Interviewer: The target is the acetolactate synthase small subunit from Candidatus Roizmanbacteria.

Target sequence: MGVGTESVFKNKFMKKIHTITVISENKPGVLYRIADLFLRRKINVEELHVGKTKNPNISLFTIKIEDHEDVIGKVVKQINKIIEVYEVKYE

Starting nanobody, numbered sequentially along the chain: QVQLQESGGGLVQAGGSLRLSCAASERIYNLKRMGWFRQAPGREREFLAQISIILGSTYYAESVKDRTTISRDNAKNTVYLEMNNLNADDTGIYFCAAGDFSRRRPSGEYDYWGQGTQVTVSS

Computed backbone of the complex, before any changes:
């Protein structure tokens, strides 16, 4: 009983909401590849928005995740390796 | 096919500021990045600042980061460079550059260059 409570409390203090922003080619399969990264890491996506930019060949993803910053950093590096991705940042 | 035109150069007093503009011939949201470089006589071209157009991320050379700001105005198709506390070492030709999305991953690559604008810092 107390062990589970301490673990949840500890995780709450260490985790923050991060926003990951991705620009990519506007092509099928990019969303799947990004989502697969989160699934493999067992990360729940709290919010996701994707659409074309004013440049119709470019997609913009806005992804909100609650987790530790080091986990977010690793995910961002993986997203940046996707061939269709031009740029990733998080805050 | 993108044309870049720098403006705002000229003679500036030491300790003063420069404000340069770079107007693009097309909408800058069609570009991946824009940046500023400079070249003093007898020296190699030096990177100063870069902005990623869609995400707004900025990058600065360490030598100038404390006194330099790059910004964009998408409505005017223009990128700006502001640099404060100028000294004689800041004299040179300042170039605007842009990279498009035809290059997926190369950092530091620019496809289009302006003709440059002279900045001269006097005491």
């Amino acid at each position: 009983m107390g062990v589970g409570t301490e673990s949840v409390f500890k995780n709450k203090f260490m985790k923050k909401i991060h926003t990951i922003t991705v620009i990519s080619e506007n092509k099928p399969g990019v969303l799947y590849r990004i989502a697969d990264l989160f699934l493999r890491r067992k990360i729940n996506v709290e919010e996701l928005h994707v659409g074309k930019t004013k440049n119709p060949n470019i997609s913009l993803f806005t992804i909100k995740i609650e987790d530790h910053e080091d986990v977010i950093g690793k995910v961002v590096k993986q997203i940046n390796k996707i061939i269709e991705v031009y740029e990733v940042k998080y805050e | 096919q993108v044309q870049l035109q720098e403006s705002g150069g000229g003679l500036v007093q030491a300790g003063g500021s420069l404000r340069l503009s770079c107007a693009a011939s097309e909408r800058i949201y069609n570009l991946k990045r824009m940046g500023w470089f400079r070249q003093a006589p007898g020296r190699e071209r030096e990177f100063l600042a870069q902005i990623s157009i869609i995400l707004g991320s900025t990058y600065y050379a360490e030598s100038v980061k404390d006194r330099t700001t790059i910004s964009r105005d998408n409505a005017k198709n223009t990128v700006y460079l502001e640099m404060n506390n100028l000294n004689a070492d800041d004299t040179g030709i300042y170039f605007c550059a842009a990279g498009d999305f035809s290059r997926r991953r190369p950092s530091g690559e620019y496809d289009y260059w302006g003709q440059g604008t002279q900045v001269t810092v006097s005491s």

Designer: Every structure and binding outcome here is computed, not measured.

Interviewer: What's the predicted effect on binding of changing the binder's Leu31 to Phe?

Designer: Neutral. Neither side chain at this CDR1 position makes steady contact with the target. Binder Arg105 loses a hydrogen bond to the backbone of target Asn80, at no apparent cost. The starting sequence remains the working design.

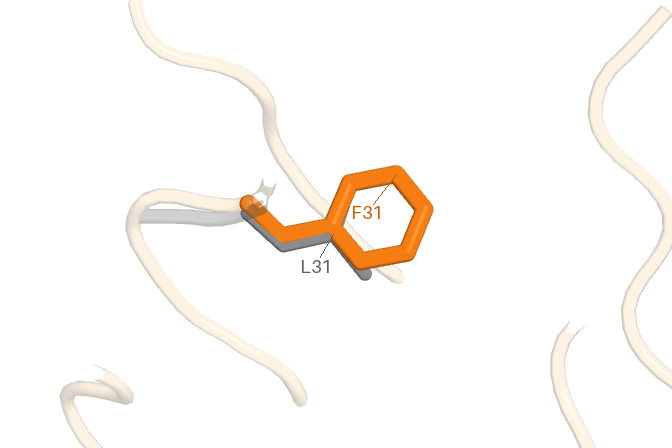
Leu31 to Phe, with the old side chain gray and the new one orange; target residues, blue in close-ups, are too distant to appear here. In every panel, a dashed line is a polar contact in that particular model; a bond that most other predictions lack is treated as absent in the text.

Interviewer: After Tyr29 to Lys and Arg104 to Lys, how well does it bind?

Designer: Far less well, by prediction. Tyr29 in CDR1 rests against target Lys54, and Arg104 in CDR3 forms a salt bridge with target Glu25. The mutant cannot be placed reliably. A lysine facing another lysine may be repelled, but either change could be responsible.

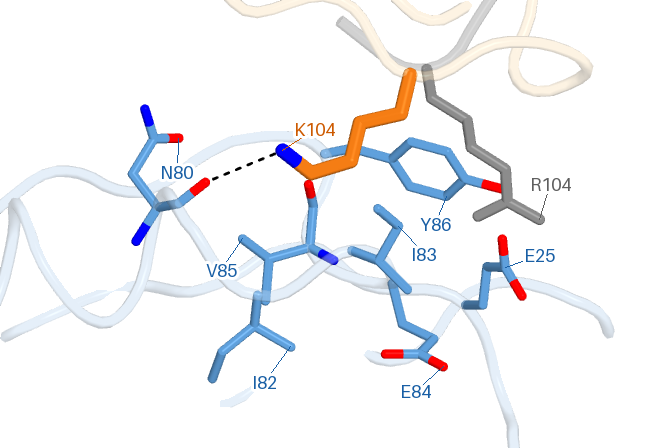
Arg104 to Lys, near target Glu25, Ile83, Glu84 and Tyr86.

Interviewer: Any binding penalty from Tyr59 to Phe?

Designer: None predicted, and no bonus either. This CDR2 tyrosine only grazes target Glu87, and phenylalanine makes no lasting contact. Elsewhere, binder Arg103 gains a salt bridge to target Glu25, while binder Arg105 loses its bond to target Asn80. Tyrosine stays.

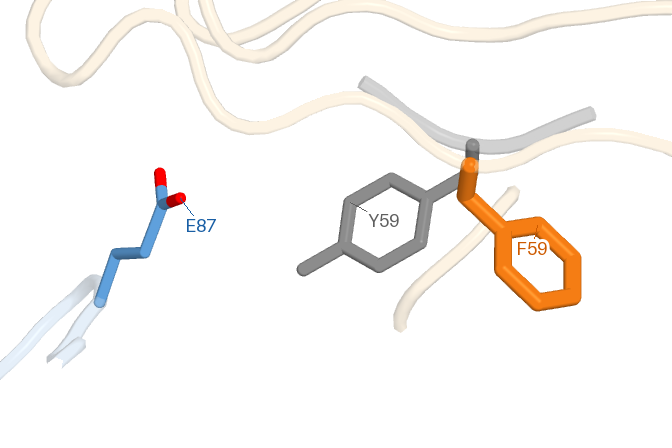
Tyr59 to Phe, beside target Glu87.

Interviewer: And the effect of Tyr59 to Ser?

Designer: Neutral in the prediction, so it isn't kept. Removing the whole ring costs only that glancing touch on target Glu87, which suggests the position contributes little.

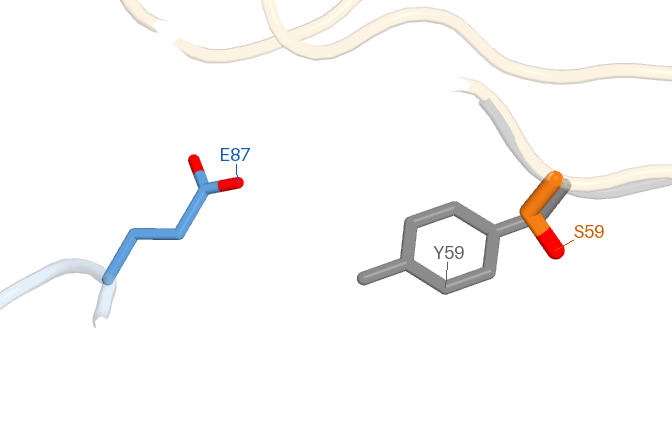
Tyr59 to Ser, beside target Glu87.

Interviewer: How well does it bind after Leu55 to Tyr and Ser57 to Pro?

Designer: Much less well, the modelling says. In CDR2, Leu55 nestles against target Thr21, Ile23, Glu87 and Lys89, with a backbone hydrogen bond to Lys89, while Ser57 just brushes the last two. The mutant has no convincing placement. Tyrosine may be too bulky, or proline may distort the loop.

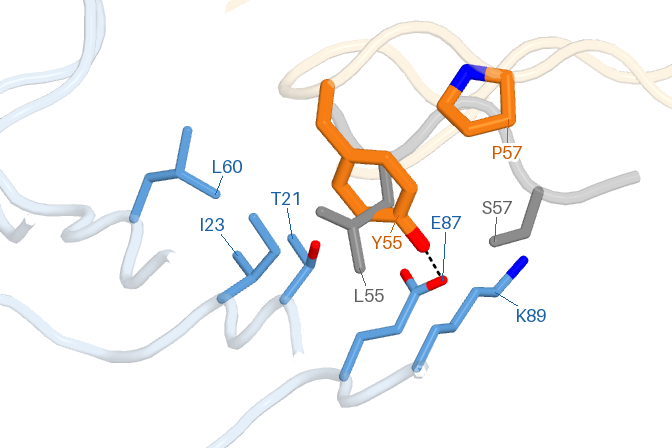
Leu55 to Tyr and Ser57 to Pro, by target Thr21, Ile23, Glu87 and Lys89.

Interviewer: Any penalty from Phe101 to Asn?

Designer: Yes, a large predicted one. This CDR3 ring lies on target Ile23, Ile58 and Tyr86, and with asparagine no dependable complex emerges. A small polar amide is presumably poor cover for that hydrophobic patch.

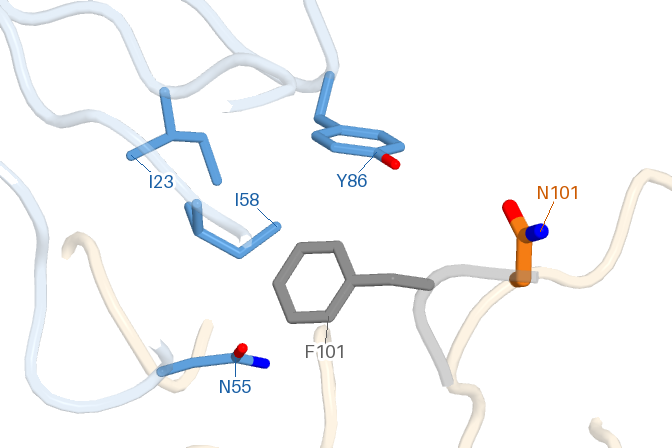
Phe101 to Asn, laid onto the earlier design's pose, with target Ile23, Ile58 and Tyr86.

Interviewer: What's the effect of Leu55 to Ile with Ser57 to Lys?

Designer: Negative, as computed. The mutant's position on the target is uncertain, so its contacts can't be read. Isoleucine branches nearer the backbone and may fit leucine's spot poorly, while the new lysine could be repelled by target Lys89. This pair doesn't separate those possibilities.

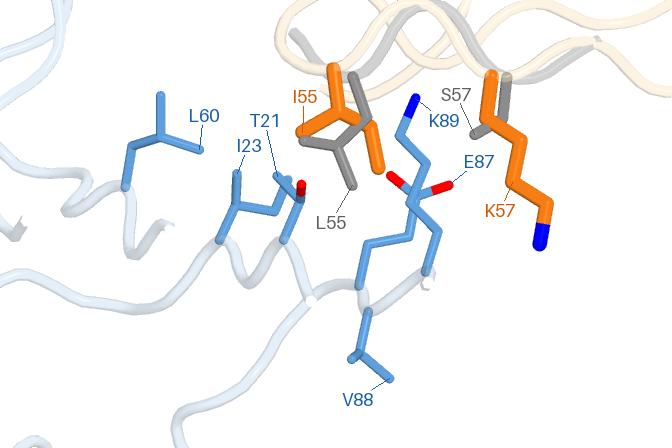
Leu55 to Ile and Ser57 to Lys, by target Ile23, Glu87, Val88 and Lys89.

Interviewer: After Leu55 to Tyr and Arg105 to Leu, how does it bind?

Designer: It's expected to bind far less well, and it finds no trustworthy pose. Arg105 in CDR3 hydrogen-bonds to the backbone of target Asn80 and Ile82, which a leucine side chain cannot do. Both mutants with Tyr55 fare badly, making it a suspect, though neither isolates it.

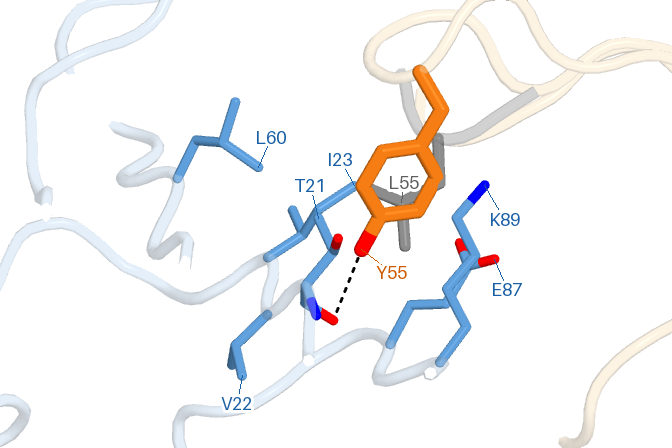
Leu55 to Tyr, among target Thr21, Ile23, Glu87 and Lys89.

Interviewer: Any penalty from Asn30 to Thr?

Designer: Yes, a predicted penalty. Asn30 in CDR1 only skims target Asn55, yet the mutant can't be positioned with confidence. The contacts don't explain this one.

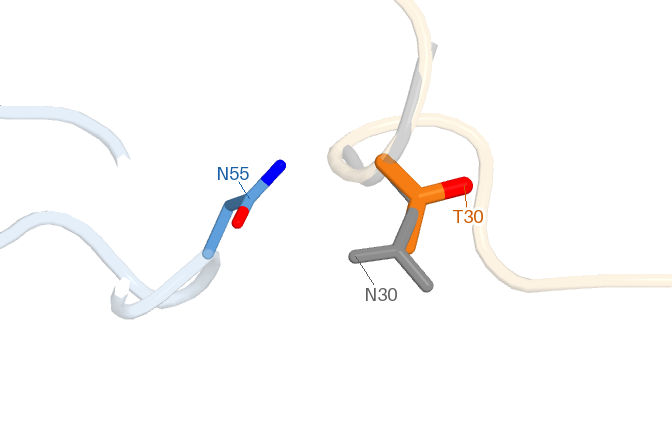
Asn30 to Thr, beside target Asn55.

Interviewer: What's the predicted effect of Ile54 to Phe?

Designer: Positive. This CDR2 isoleucine touches target Ile23, Thr53 and Ile58, and phenylalanine keeps the first two. The gains appear elsewhere: binder Arg27 hydrogen-bonds to the backbone of target Lys54, binder Tyr29 makes a backbone hydrogen bond to target Asn55, and binder Leu55 reaches target Val88. Binder Arg105 does lose its bond to target Asn80. The broad ring may seat the neighbouring loops better. This becomes the working design.

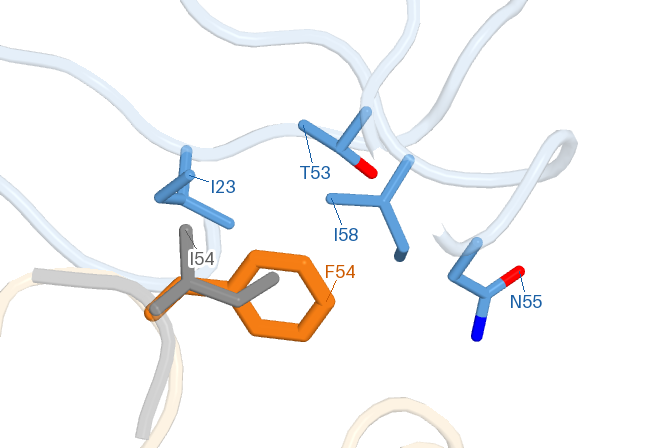
Ile54 to Phe, with target Ile23, Thr53, Asn55 and Ile58.

Interviewer: How well does that design bind after Leu55 to Ile alone?

Designer: Probably less well, going by the prediction. Isoleucine meets the same target residues but loses the backbone hydrogen bond to Lys89. Hydrogen bonds from binder Lys32 to the backbone of target Tyr86, and from binder Ser57 to target Glu87, also go. Since the two side chains are isomers, shape seems to matter here beyond hydrophobicity.

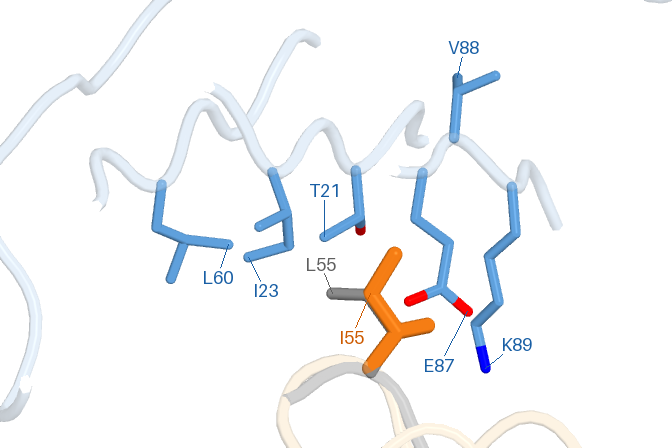
Leu55 to Ile, among target Thr21, Ile23, Glu87, Val88 and Lys89.

Interviewer: Any penalty from Ser52 to Tyr with Leu55 to Ser?

Designer: Yes, a heavy one is predicted, with no clear binding arrangement. Ser52 in CDR2 hydrogen-bonds to target Glu87, and tyrosine may crowd that spot. Serine at 55 is likely too small and polar to replace leucine against the target's strands. The blame can't be divided.

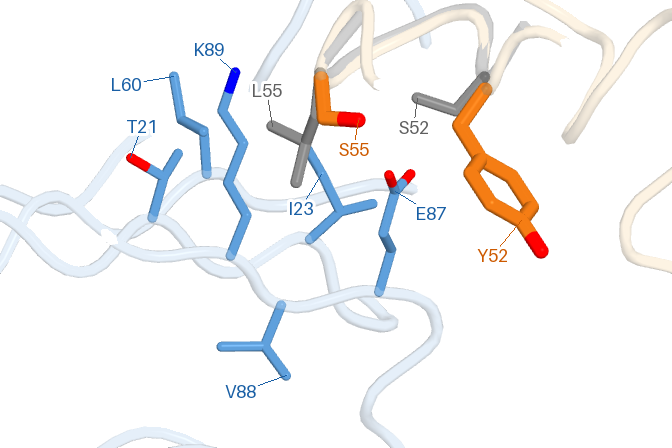
Ser52 to Tyr and Leu55 to Ser, laid onto the earlier design's pose, with target Ile23, Glu87 and Lys89.

Interviewer: What's the effect of Ser57 to Gln with Gly99 to Arg?

Designer: Positive, as modelled. Glutamine keeps serine's hydrogen bond to target Glu87, adds one to the backbone of target Val88 and leans on target Lys89, plausibly thanks to its longer reach. Position 99 in CDR3 has no stable target contact before or after, though binder Arg103 gains a salt bridge with target Glu25. Either change could be helping, and both join the working design.

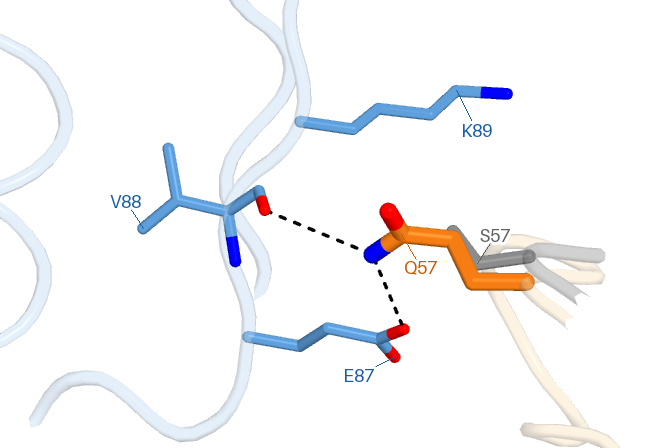
Ser57 to Gln, with target Glu87, Val88 and Lys89.

Interviewer: After Leu55 to His and Phe101 to Trp, how well does it bind?

Designer: Far less well, by prediction, and without a reliable pose. Both original side chains press on target Ile23 and the surface around it. Histidine may be too polar for leucine's place, or tryptophan too large for phenylalanine's by target Ile58 and Tyr86.

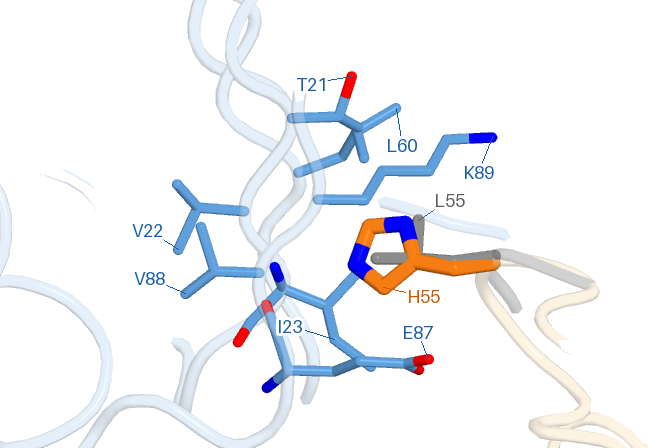
Leu55 to His, laid onto the earlier design's pose, with target Thr21, Ile23, Glu87 and Lys89.

Interviewer: Any penalty from Lys32 to His with Tyr110 to Phe?

Designer: None; it's a predicted bonus. Histidine in CDR1 sits against target Tyr86, as lysine does, and neither residue at 110 in CDR3 steadily engages the target. Binder Phe54 sheds a contact with target Ile58, which comes and goes between designs. A ring may suit the target's tyrosine, but the contacts don't explain the gain or show which change earns it. Both enter the working design.

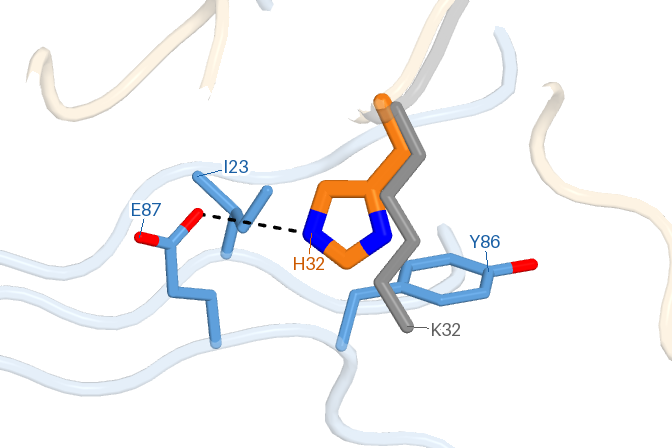
Lys32 to His, with target Ile23, Tyr86 and Glu87.

Interviewer: What's the effect of Tyr29 to Leu with Ser52 to Asn?

Designer: Strongly negative, as computed. Tyr29 engages target Lys54 and Asn55, and Ser52 bonds to target Glu87, whereas the mutant's placement is unresolved. Leucine lacks a flat face to lay along the target's lysine, and asparagine may be too long for serine's spot. Either might account for it.

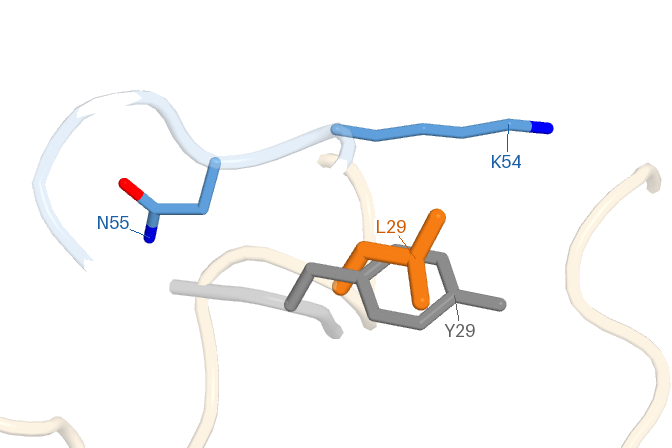
Tyr29 to Leu, beside target Lys54 and Asn55.

Interviewer: How well does it bind after His32 to Glu?

Designer: It's predicted to bind less well, so histidine stays. Glutamate hardly reaches target Tyr86, binder Leu55 loses target Val88, and binder Phe101 loses target Ile23. A negative charge near target Glu87 may loosen the surrounding fit.

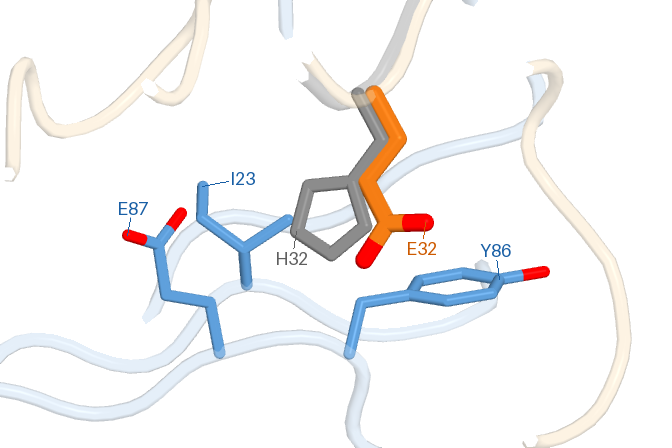
His32 to Glu, with target Ile23, Tyr86 and Glu87.

Interviewer: Which design comes out best overall?

Designer: The one carrying Lys32 to His, Ile54 to Phe, Ser57 to Gln, Gly99 to Arg and Tyr110 to Phe. It is predicted to bind far better than the start, with a confidently modelled interface.

Its sequence: QVQLQESGGGLVQAGGSLRLSCAASERIYNLHRMGWFRQAPGREREFLAQISIFLGQTYYAESVKDRTTISRDNAKNTVYLEMNNLNADDTGIYFCAARDFSRRRPSGEFDYWGQGTQVTVSS

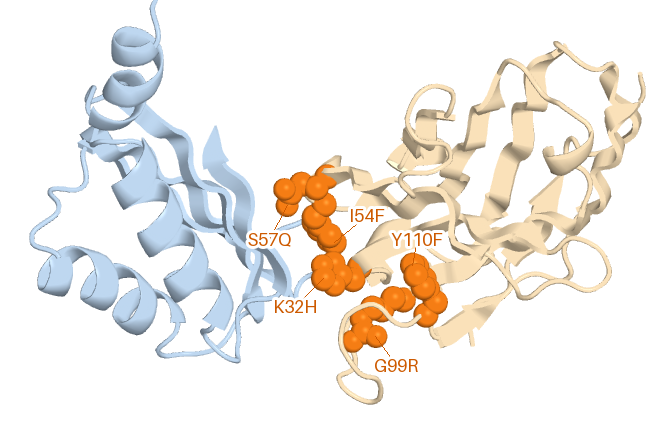
The final complex, with the target pale blue, the binder pale orange and the side chains that differ from the start as orange spheres.

Interviewer: So what does this target want from a binder?

Designer: The predictions favor a well-fitted hydrophobic cluster around target Ile23, made of binder Phe54, Leu55 and Phe101. Beside it, they favor neutral hydrogen-bond donors for target Glu87, namely a small Ser52 and a longer Gln57, with binder His32 against target Tyr86. At the edges, binder Arg27 and Tyr29 hold the target's loop around Lys54, and a CDR3 arginine pairs with target Glu25.

Binder positions 31 and 59 tolerate the changes tried. The predictions argue against asparagine at 101, glutamate at 32, threonine at 30 and even isoleucine at 55. They also discourage replacing binder Tyr29 or Ser52, though that evidence comes only from paired changes.